The binder covers a mostly helical surface of a DNA-binding helix-turn-helix protein from Bacillales, where small and branched nonpolar side chains sit beside a polar loop and a pair of glutamates.

Target sequence: MPPEVLMALVPGRCLLGYWLKRAKMSQTELARRIGFSPQVINDYVHNRRTMNLAVAATISAILNCTIEELYKWNTVPFSELKSRQNDE

The starting minibinder, 93 residues long: QELTAEQKRRIYRSQAEIARRRGRDPRETVAAIAVLIVGENFAPPLAGAVLLRAAMRVLRRTPEDTSVEELGERIERALIRLVREFLARARRS

All structures and outcomes here are computed, reflecting predicted interface quality with no experiment behind them. Each variant is built on the baseline, meaning the best design so far, and swaps are always in the binder.

## Variant 1

Ile11 to Val and Ile37 to Leu alter side chains resting on target Ala57 and Leu53, respectively. Predicted binding is reduced, so the baseline stays. Leu37 still meets target Leu53, but Val11 only grazes target Ala57 and Ile67, suggesting that the shorter side chain underfills this patch.

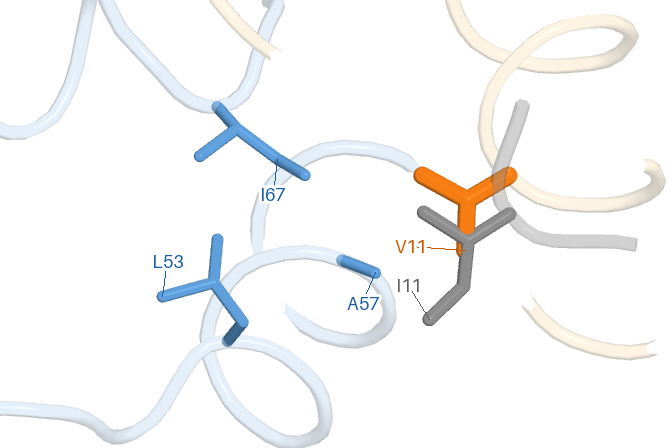
Ile11 to Val near target Leu53, Ala57 and Ile67, with the old side chain gray, the new one orange and target residues blue. Here and below, any dashes link polar atoms that lie close in one sampled model; a bond that most other predictions lack is treated as absent in the text.

## Variant 2

Ile18 to Tyr comes with Arg22 to Val, both in helix 1. Ile18 lies against target Ala61, Cys65 and Thr66, while Arg22 touches target Asn64 and forms a salt bridge with Glu69. The pair is predicted to come out far behind the baseline. No reliable bound arrangement emerges; ring crowding or the missing charge could be responsible.

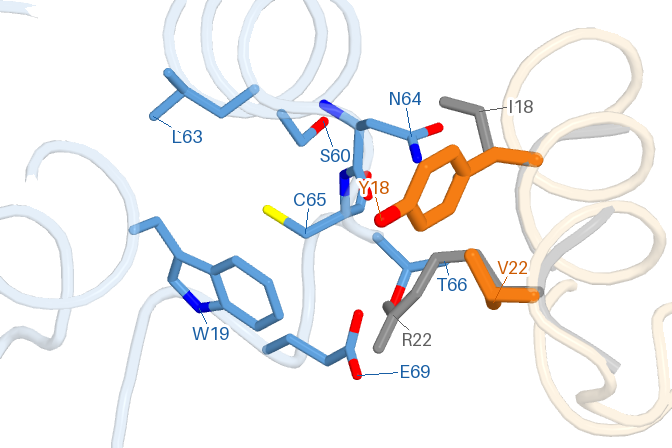
Ile18 to Tyr and Arg22 to Val, overlaid on the earlier pose, near target Asn64, Cys65, Thr66 and Glu69.

## Variant 3

Arg22 to Ile replaces the same arginine, and Glu40 to Gln changes a residue with no steady contact. With both present, the binder's hold is expected to loosen. Both new residues only brush the target, the salt bridge is gone, and binder Arg24 loses its hydrogen bond to target Thr66. Arg22 may therefore help steady its neighbor too.

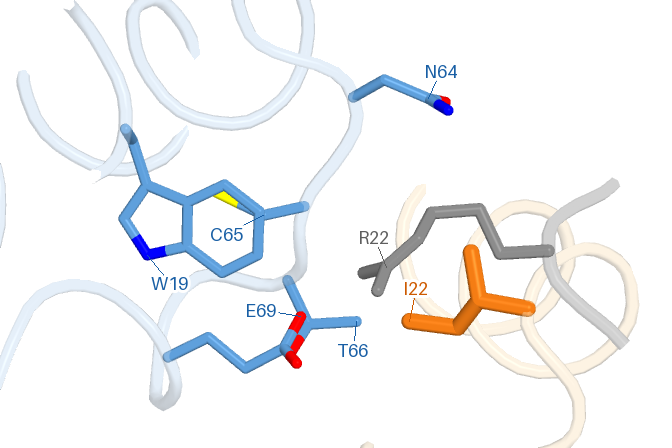
Arg22 to Ile near target Asn64, Thr66 and Glu69.

## Variant 4

Gln15 to Arg is paired with Leu46 to Tyr. Gln15 hydrogen-bonds to target Ser60 and the Ile67 backbone while nestling against Thr66 and Ile67; binder Leu46 has no lasting contact. These swaps are predicted to leave a far poorer binder. It has no dependable placement, perhaps because arginine is longer and cannot both donate and accept hydrogen bonds as glutamine's amide does.

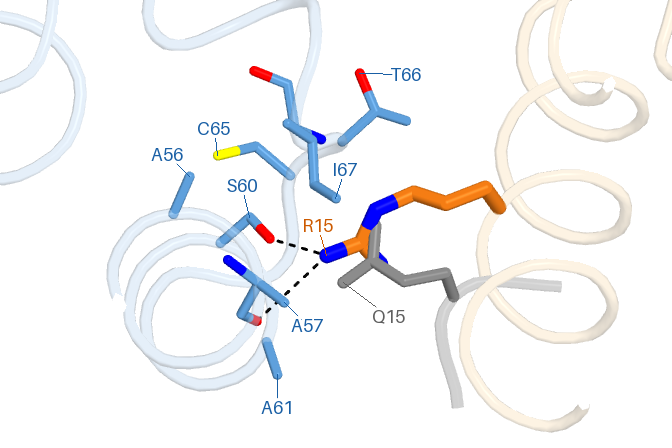
Gln15 to Arg near target Ser60, Thr66 and Ile67.

## Variant 5

Gln15 to Phe puts a ring in place of that amide, alongside Phe42 to Leu at a loop position without a steady partner. Against the baseline, this confers greatly diminished predicted binding. The complex cannot be modelled with confidence, plausibly because a phenyl ring makes neither of glutamine's hydrogen bonds.

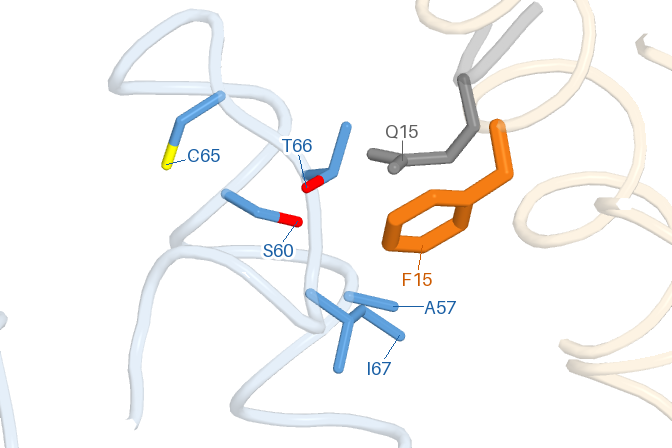
Gln15 to Phe near target Ser60, Thr66 and Ile67.

## Variant 6

Leu3 to Met changes a contact with target Leu53, and Arg22 to Met changes the partner of target Glu69. Predicted binding is sharply reduced, and the starting design remains the baseline. There is no trustworthy pose to inspect, but methionine's lack of charge at position 22 is a reasonable suspect.

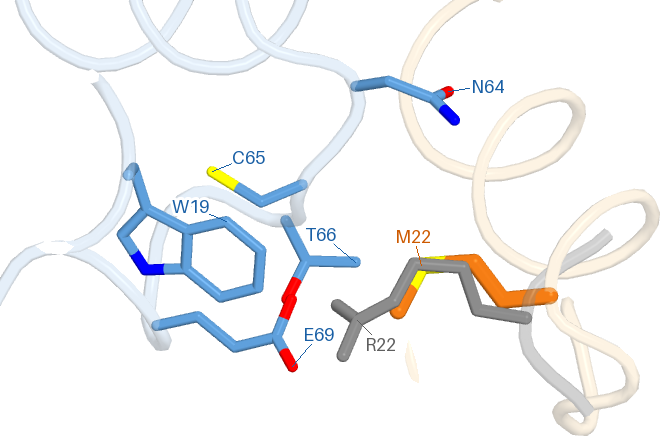
Arg22 to Met near target Asn64 and Glu69.

## Variant 7

Thr29 to Val alters a helix 2 contact with target Thr66, and Pro45 to Glu replaces a loop residue skimming target Ala8, Leu9 and Leu81. The pair is predicted to come out ahead, and becomes the baseline.

Val29 keeps its contact, while Glu45 settles against target Phe78 and Leu81. Binder Gly48 gains a backbone hydrogen bond with target Met7, and binder Phe86 reaches target Leu6. Removing proline may let the loop lie closer, though neither swap is tested alone.

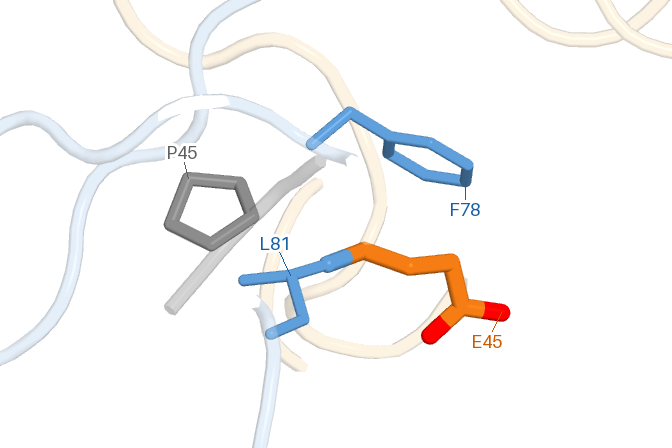
Pro45 to Glu near target Phe78 and Leu81, with the old binder overlaid on the new pose.

## Variant 8

Arg22 to Asn accompanies Val35 to Leu. Arg22 now touches target Trp19 as well as Asn64 and Glu69, and binder Val35 grazes target Leu9. With these swaps, the hold is expected to loosen. Asn22 hydrogen-bonds to the target Asn64 backbone, apparently a poor trade for the salt bridge. Leu35 finds no steady partner, and binder Glu45 leaves target Phe78.

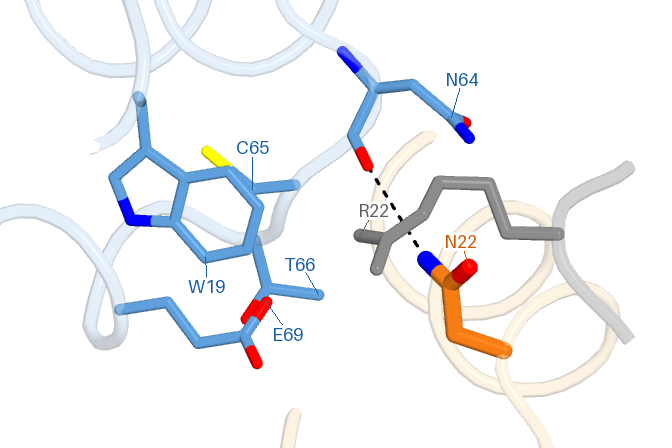
Arg22 to Asn near target Trp19, Asn64 and Glu69.

## Variant 9

Gly39 to Met adds a side chain where helix 2 has no steady contact. Ala47 to Gly trims a loop residue that touches target Leu6 and shares a backbone hydrogen bond with target Met7. Together they are predicted to make a better binder, and both carry forward.

The pose shifts: Met39 rests on target Leu9, while Gly47 only brushes target Met7. Binder Glu45 and Phe86 lose target Phe78 and Leu6, respectively. New nonpolar packing, a more flexible loop or both may outweigh those losses.

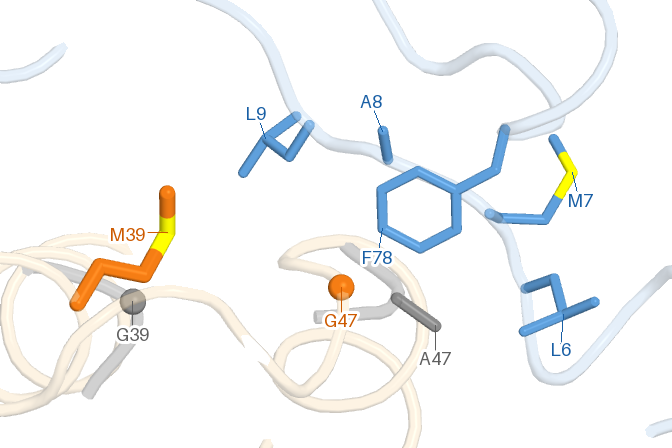
Gly39 to Met and Ala47 to Gly near target Leu6, Met7 and Leu9.

## Variant 10

Arg21 to Glu is combined with Glu40 to Leu. In this baseline, Arg21 hydrogen-bonds to target Asn64, and Glu40 lies against target Leu53 and hydrogen-bonds to its backbone. The swaps confer much weaker predicted binding. Both bonds disappear, which likely costs more than binder Ile11 gains by reaching target Leu53.

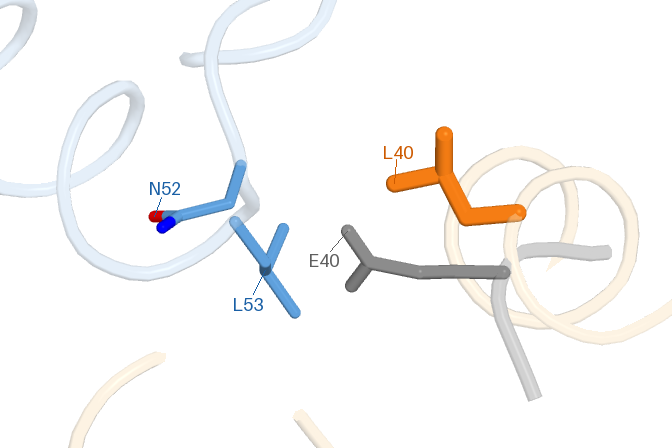
Glu40 to Leu near target Asn52 and Leu53.

## Variant 11

Gly47 to Ala and Arg53 to Ile replace residues in light contact with target Met7 and Glu4, respectively. Computed binding drops steeply. The binder shifts, with Ala47 skimming target Met7, Ala8 and Phe78, and Ile53 holding no contact. A preference for glycine at 47 would fit variant 9 too, but losing the arginine could also matter.

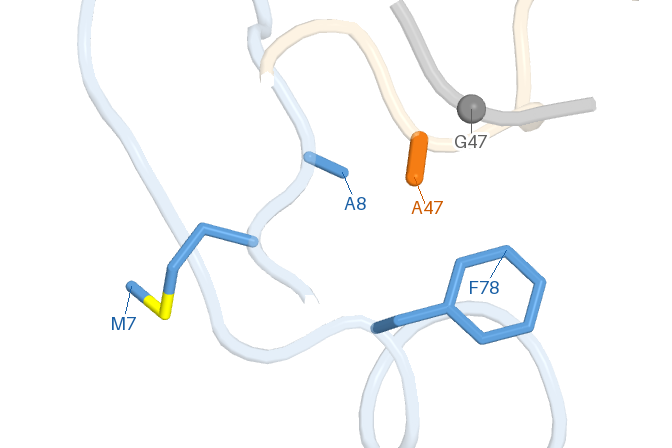
Gly47 to Ala near target Met7, Ala8 and Phe78.

## Variant 12

Gln15 to Leu replaces the amide bonded to target Ser60 and Ile67, while Leu36 to Ile reshapes a contact with target Glu68 and Trp73. This variant is predicted to finish far behind the baseline. Its placement is unreliable; leucine is close to glutamine in size, so lost hydrogen bonding is a likely contributor.

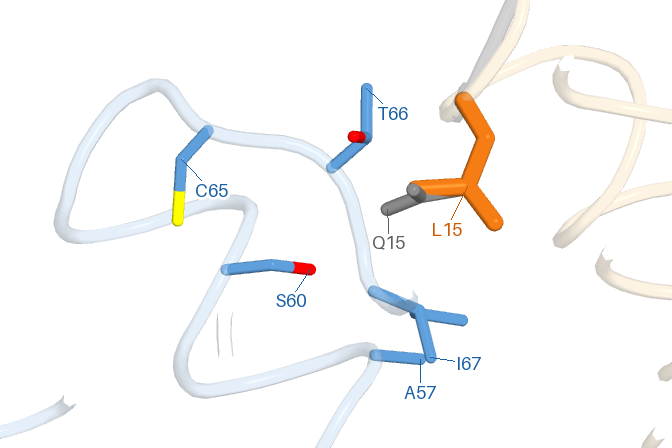
Gln15 to Leu, overlaid on the earlier pose, near target Ser60, Thr66 and Ile67.

## Variant 13

Ala49 to Leu and Val50 to Trp enlarge neighbors in helix 3. Ala49 touches target Met7 and shares a backbone hydrogen bond with it; Val50 meets target Val5. The hold is expected to stay about the same, so neither swap is kept. Leu49 instead meets target Glu4 and Thr75, Trp50 stays on target Val5, and binder Arg53 gains a salt bridge with target Glu4. Gains and losses may cancel.

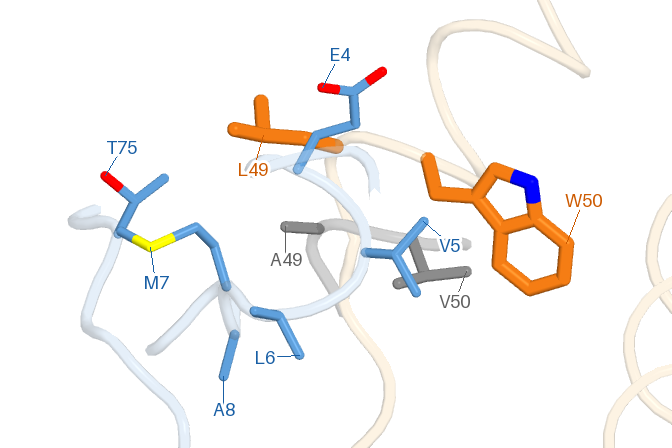
Ala49 to Leu and Val50 to Trp near target Glu4, Val5, Met7 and Thr75.

## Variant 14

Ala32 to Val enlarges a helix 2 residue touching target Glu68, and Ala90 to Leu changes a helix 4 position without a steady contact. The pair confers improved predicted binding and becomes the baseline. Val32 keeps the same partner and Leu90 gains none, so the contacts do not explain the result.

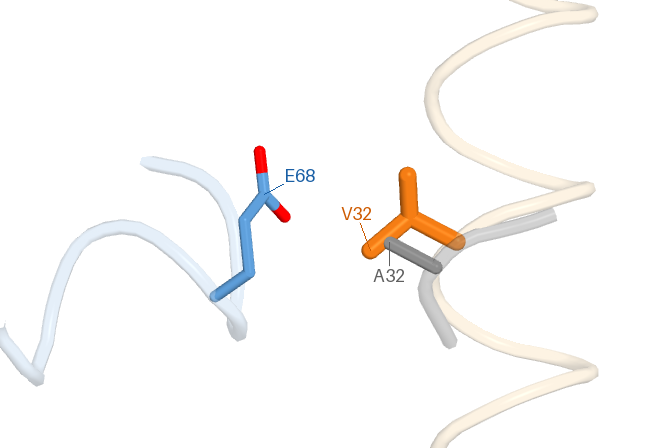
Ala32 to Val beside target Glu68.

## Variant 15

Phe86 to Ile changes a helix 4 contact with target Met1 and Val5, and Ser93 to Gln alters the binder's unengaged end. Predicted binding is essentially unchanged, and the baseline stays. Ile86 reaches both partners and Gln93 stays unengaged, suggesting that the ring is dispensable.

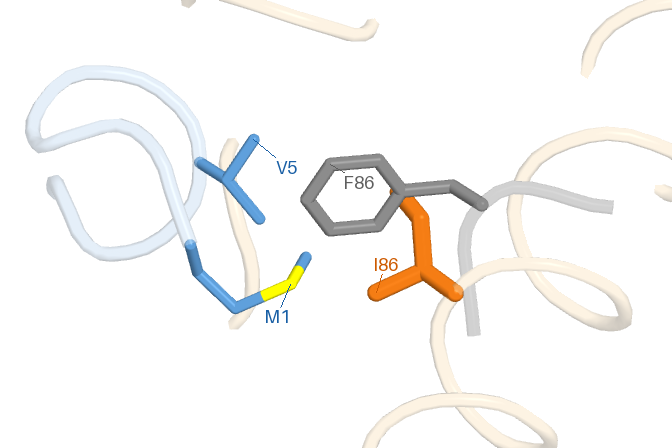
Phe86 to Ile near target Met1 and Val5.

## Variant 16

Arg21 to Met and Arg22 to His replace the arginines bonded to target Asn64 and Glu69, respectively. The pair is expected to trail the baseline by a wide margin. Met21 only grazes target Asn64, while His22 hydrogen-bonds to that residue's backbone and side chain. These bonds apparently cannot replace what the arginines supply, including positive charge beside an acidic patch.

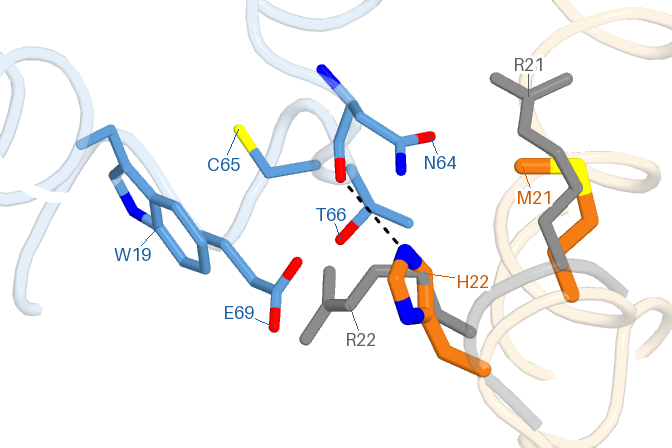
Arg21 to Met and Arg22 to His near target Asn64 and Glu69.

## Variant 17

Phe86 to Ile revisits the contact with target Met1 and Val5, now with Arg89 to Ala at a position lacking a steady partner. The modelled hold stays about level, and neither swap is kept. Ile86 retains target Val5 and Ala89 brushes target Met1, again suggesting a tolerant edge.

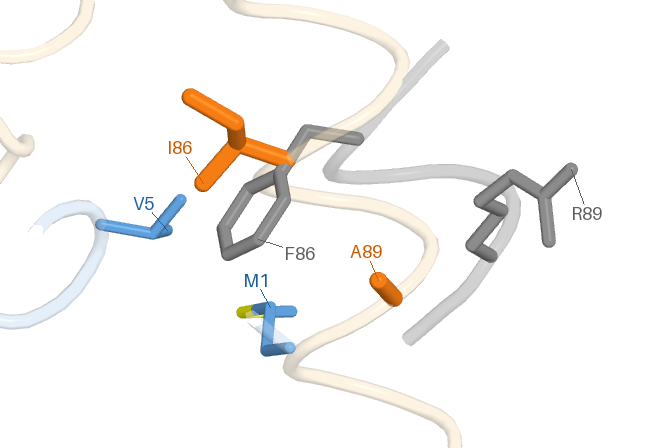
Phe86 to Ile and Arg89 to Ala near target Met1 and Val5.

## Variant 18

Gln15 to Arg replaces the partner of target Ser60 and Ile67, and Arg53 to Lys changes a residue now salt-bridged to target Glu4. The prediction is a far poorer binder, with no convincing bound structure. Since lysine keeps its position's charge, suspicion falls mainly on position 15.

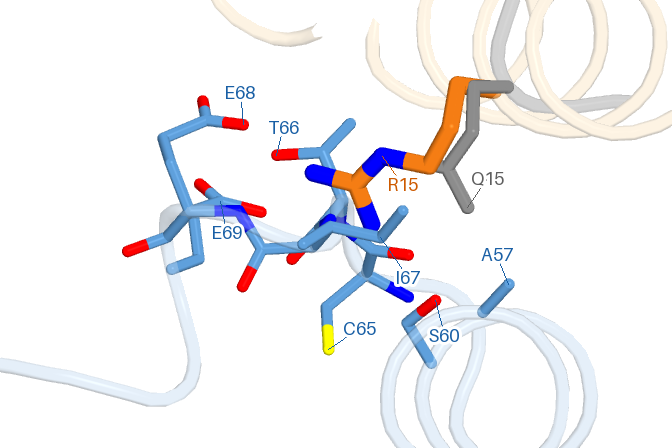
Gln15 to Arg, overlaid on the earlier pose, near target Ser60, Thr66 and Ile67.

## What the predictions favor

The best design is variant 14, predicted to bind far better than the start. It carries Thr29 to Val, Ala32 to Val, Gly39 to Met, Pro45 to Glu, Ala47 to Gly and Ala90 to Leu.

Final sequence: QELTAEQKRRIYRSQAEIARRRGRDPREVVAVIAVLIVMENFAPELGGAVLLRAAMRVLRRTPEDTSVEELGERIERALIRLVREFLARLRRS

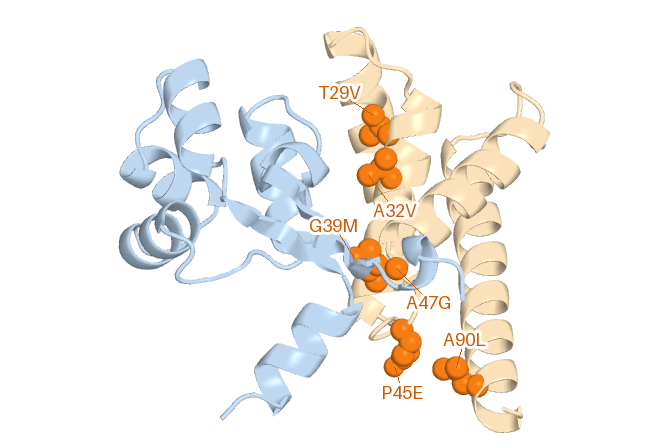
The final complex, with the target pale blue, the binder pale orange and side chains that differ from the start as orange spheres.

The predictions favor a polar anchor: glutamine at binder position 15 for target Ser60 and the Ile67 backbone, and arginines at 22 and 24 facing the target's Glu68 and Glu69 patch. Binder Arg21 and Glu40 add hydrogen bonds to target Asn64 and the Leu53 backbone.

Around this anchor, they favor nonpolar packing, with binder Ile11, Ile18, Leu36 and Met39 on target Ala57, Ala61, Trp73 and Leu9, respectively, and binder valines 29 and 32 on target Thr66 and Glu68. Binder Gly47 and Gly48 make backbone hydrogen bonds with target Val5 and Met7, while binder positions 49, 50 and 86 tolerate other nonpolar side chains.

Because every swap comes paired, individual blame remains an inference. Still, the predictions argue against replacing Gln15, removing the positive charge at 22, or giving up the hydrogen bonds from 21 and 40.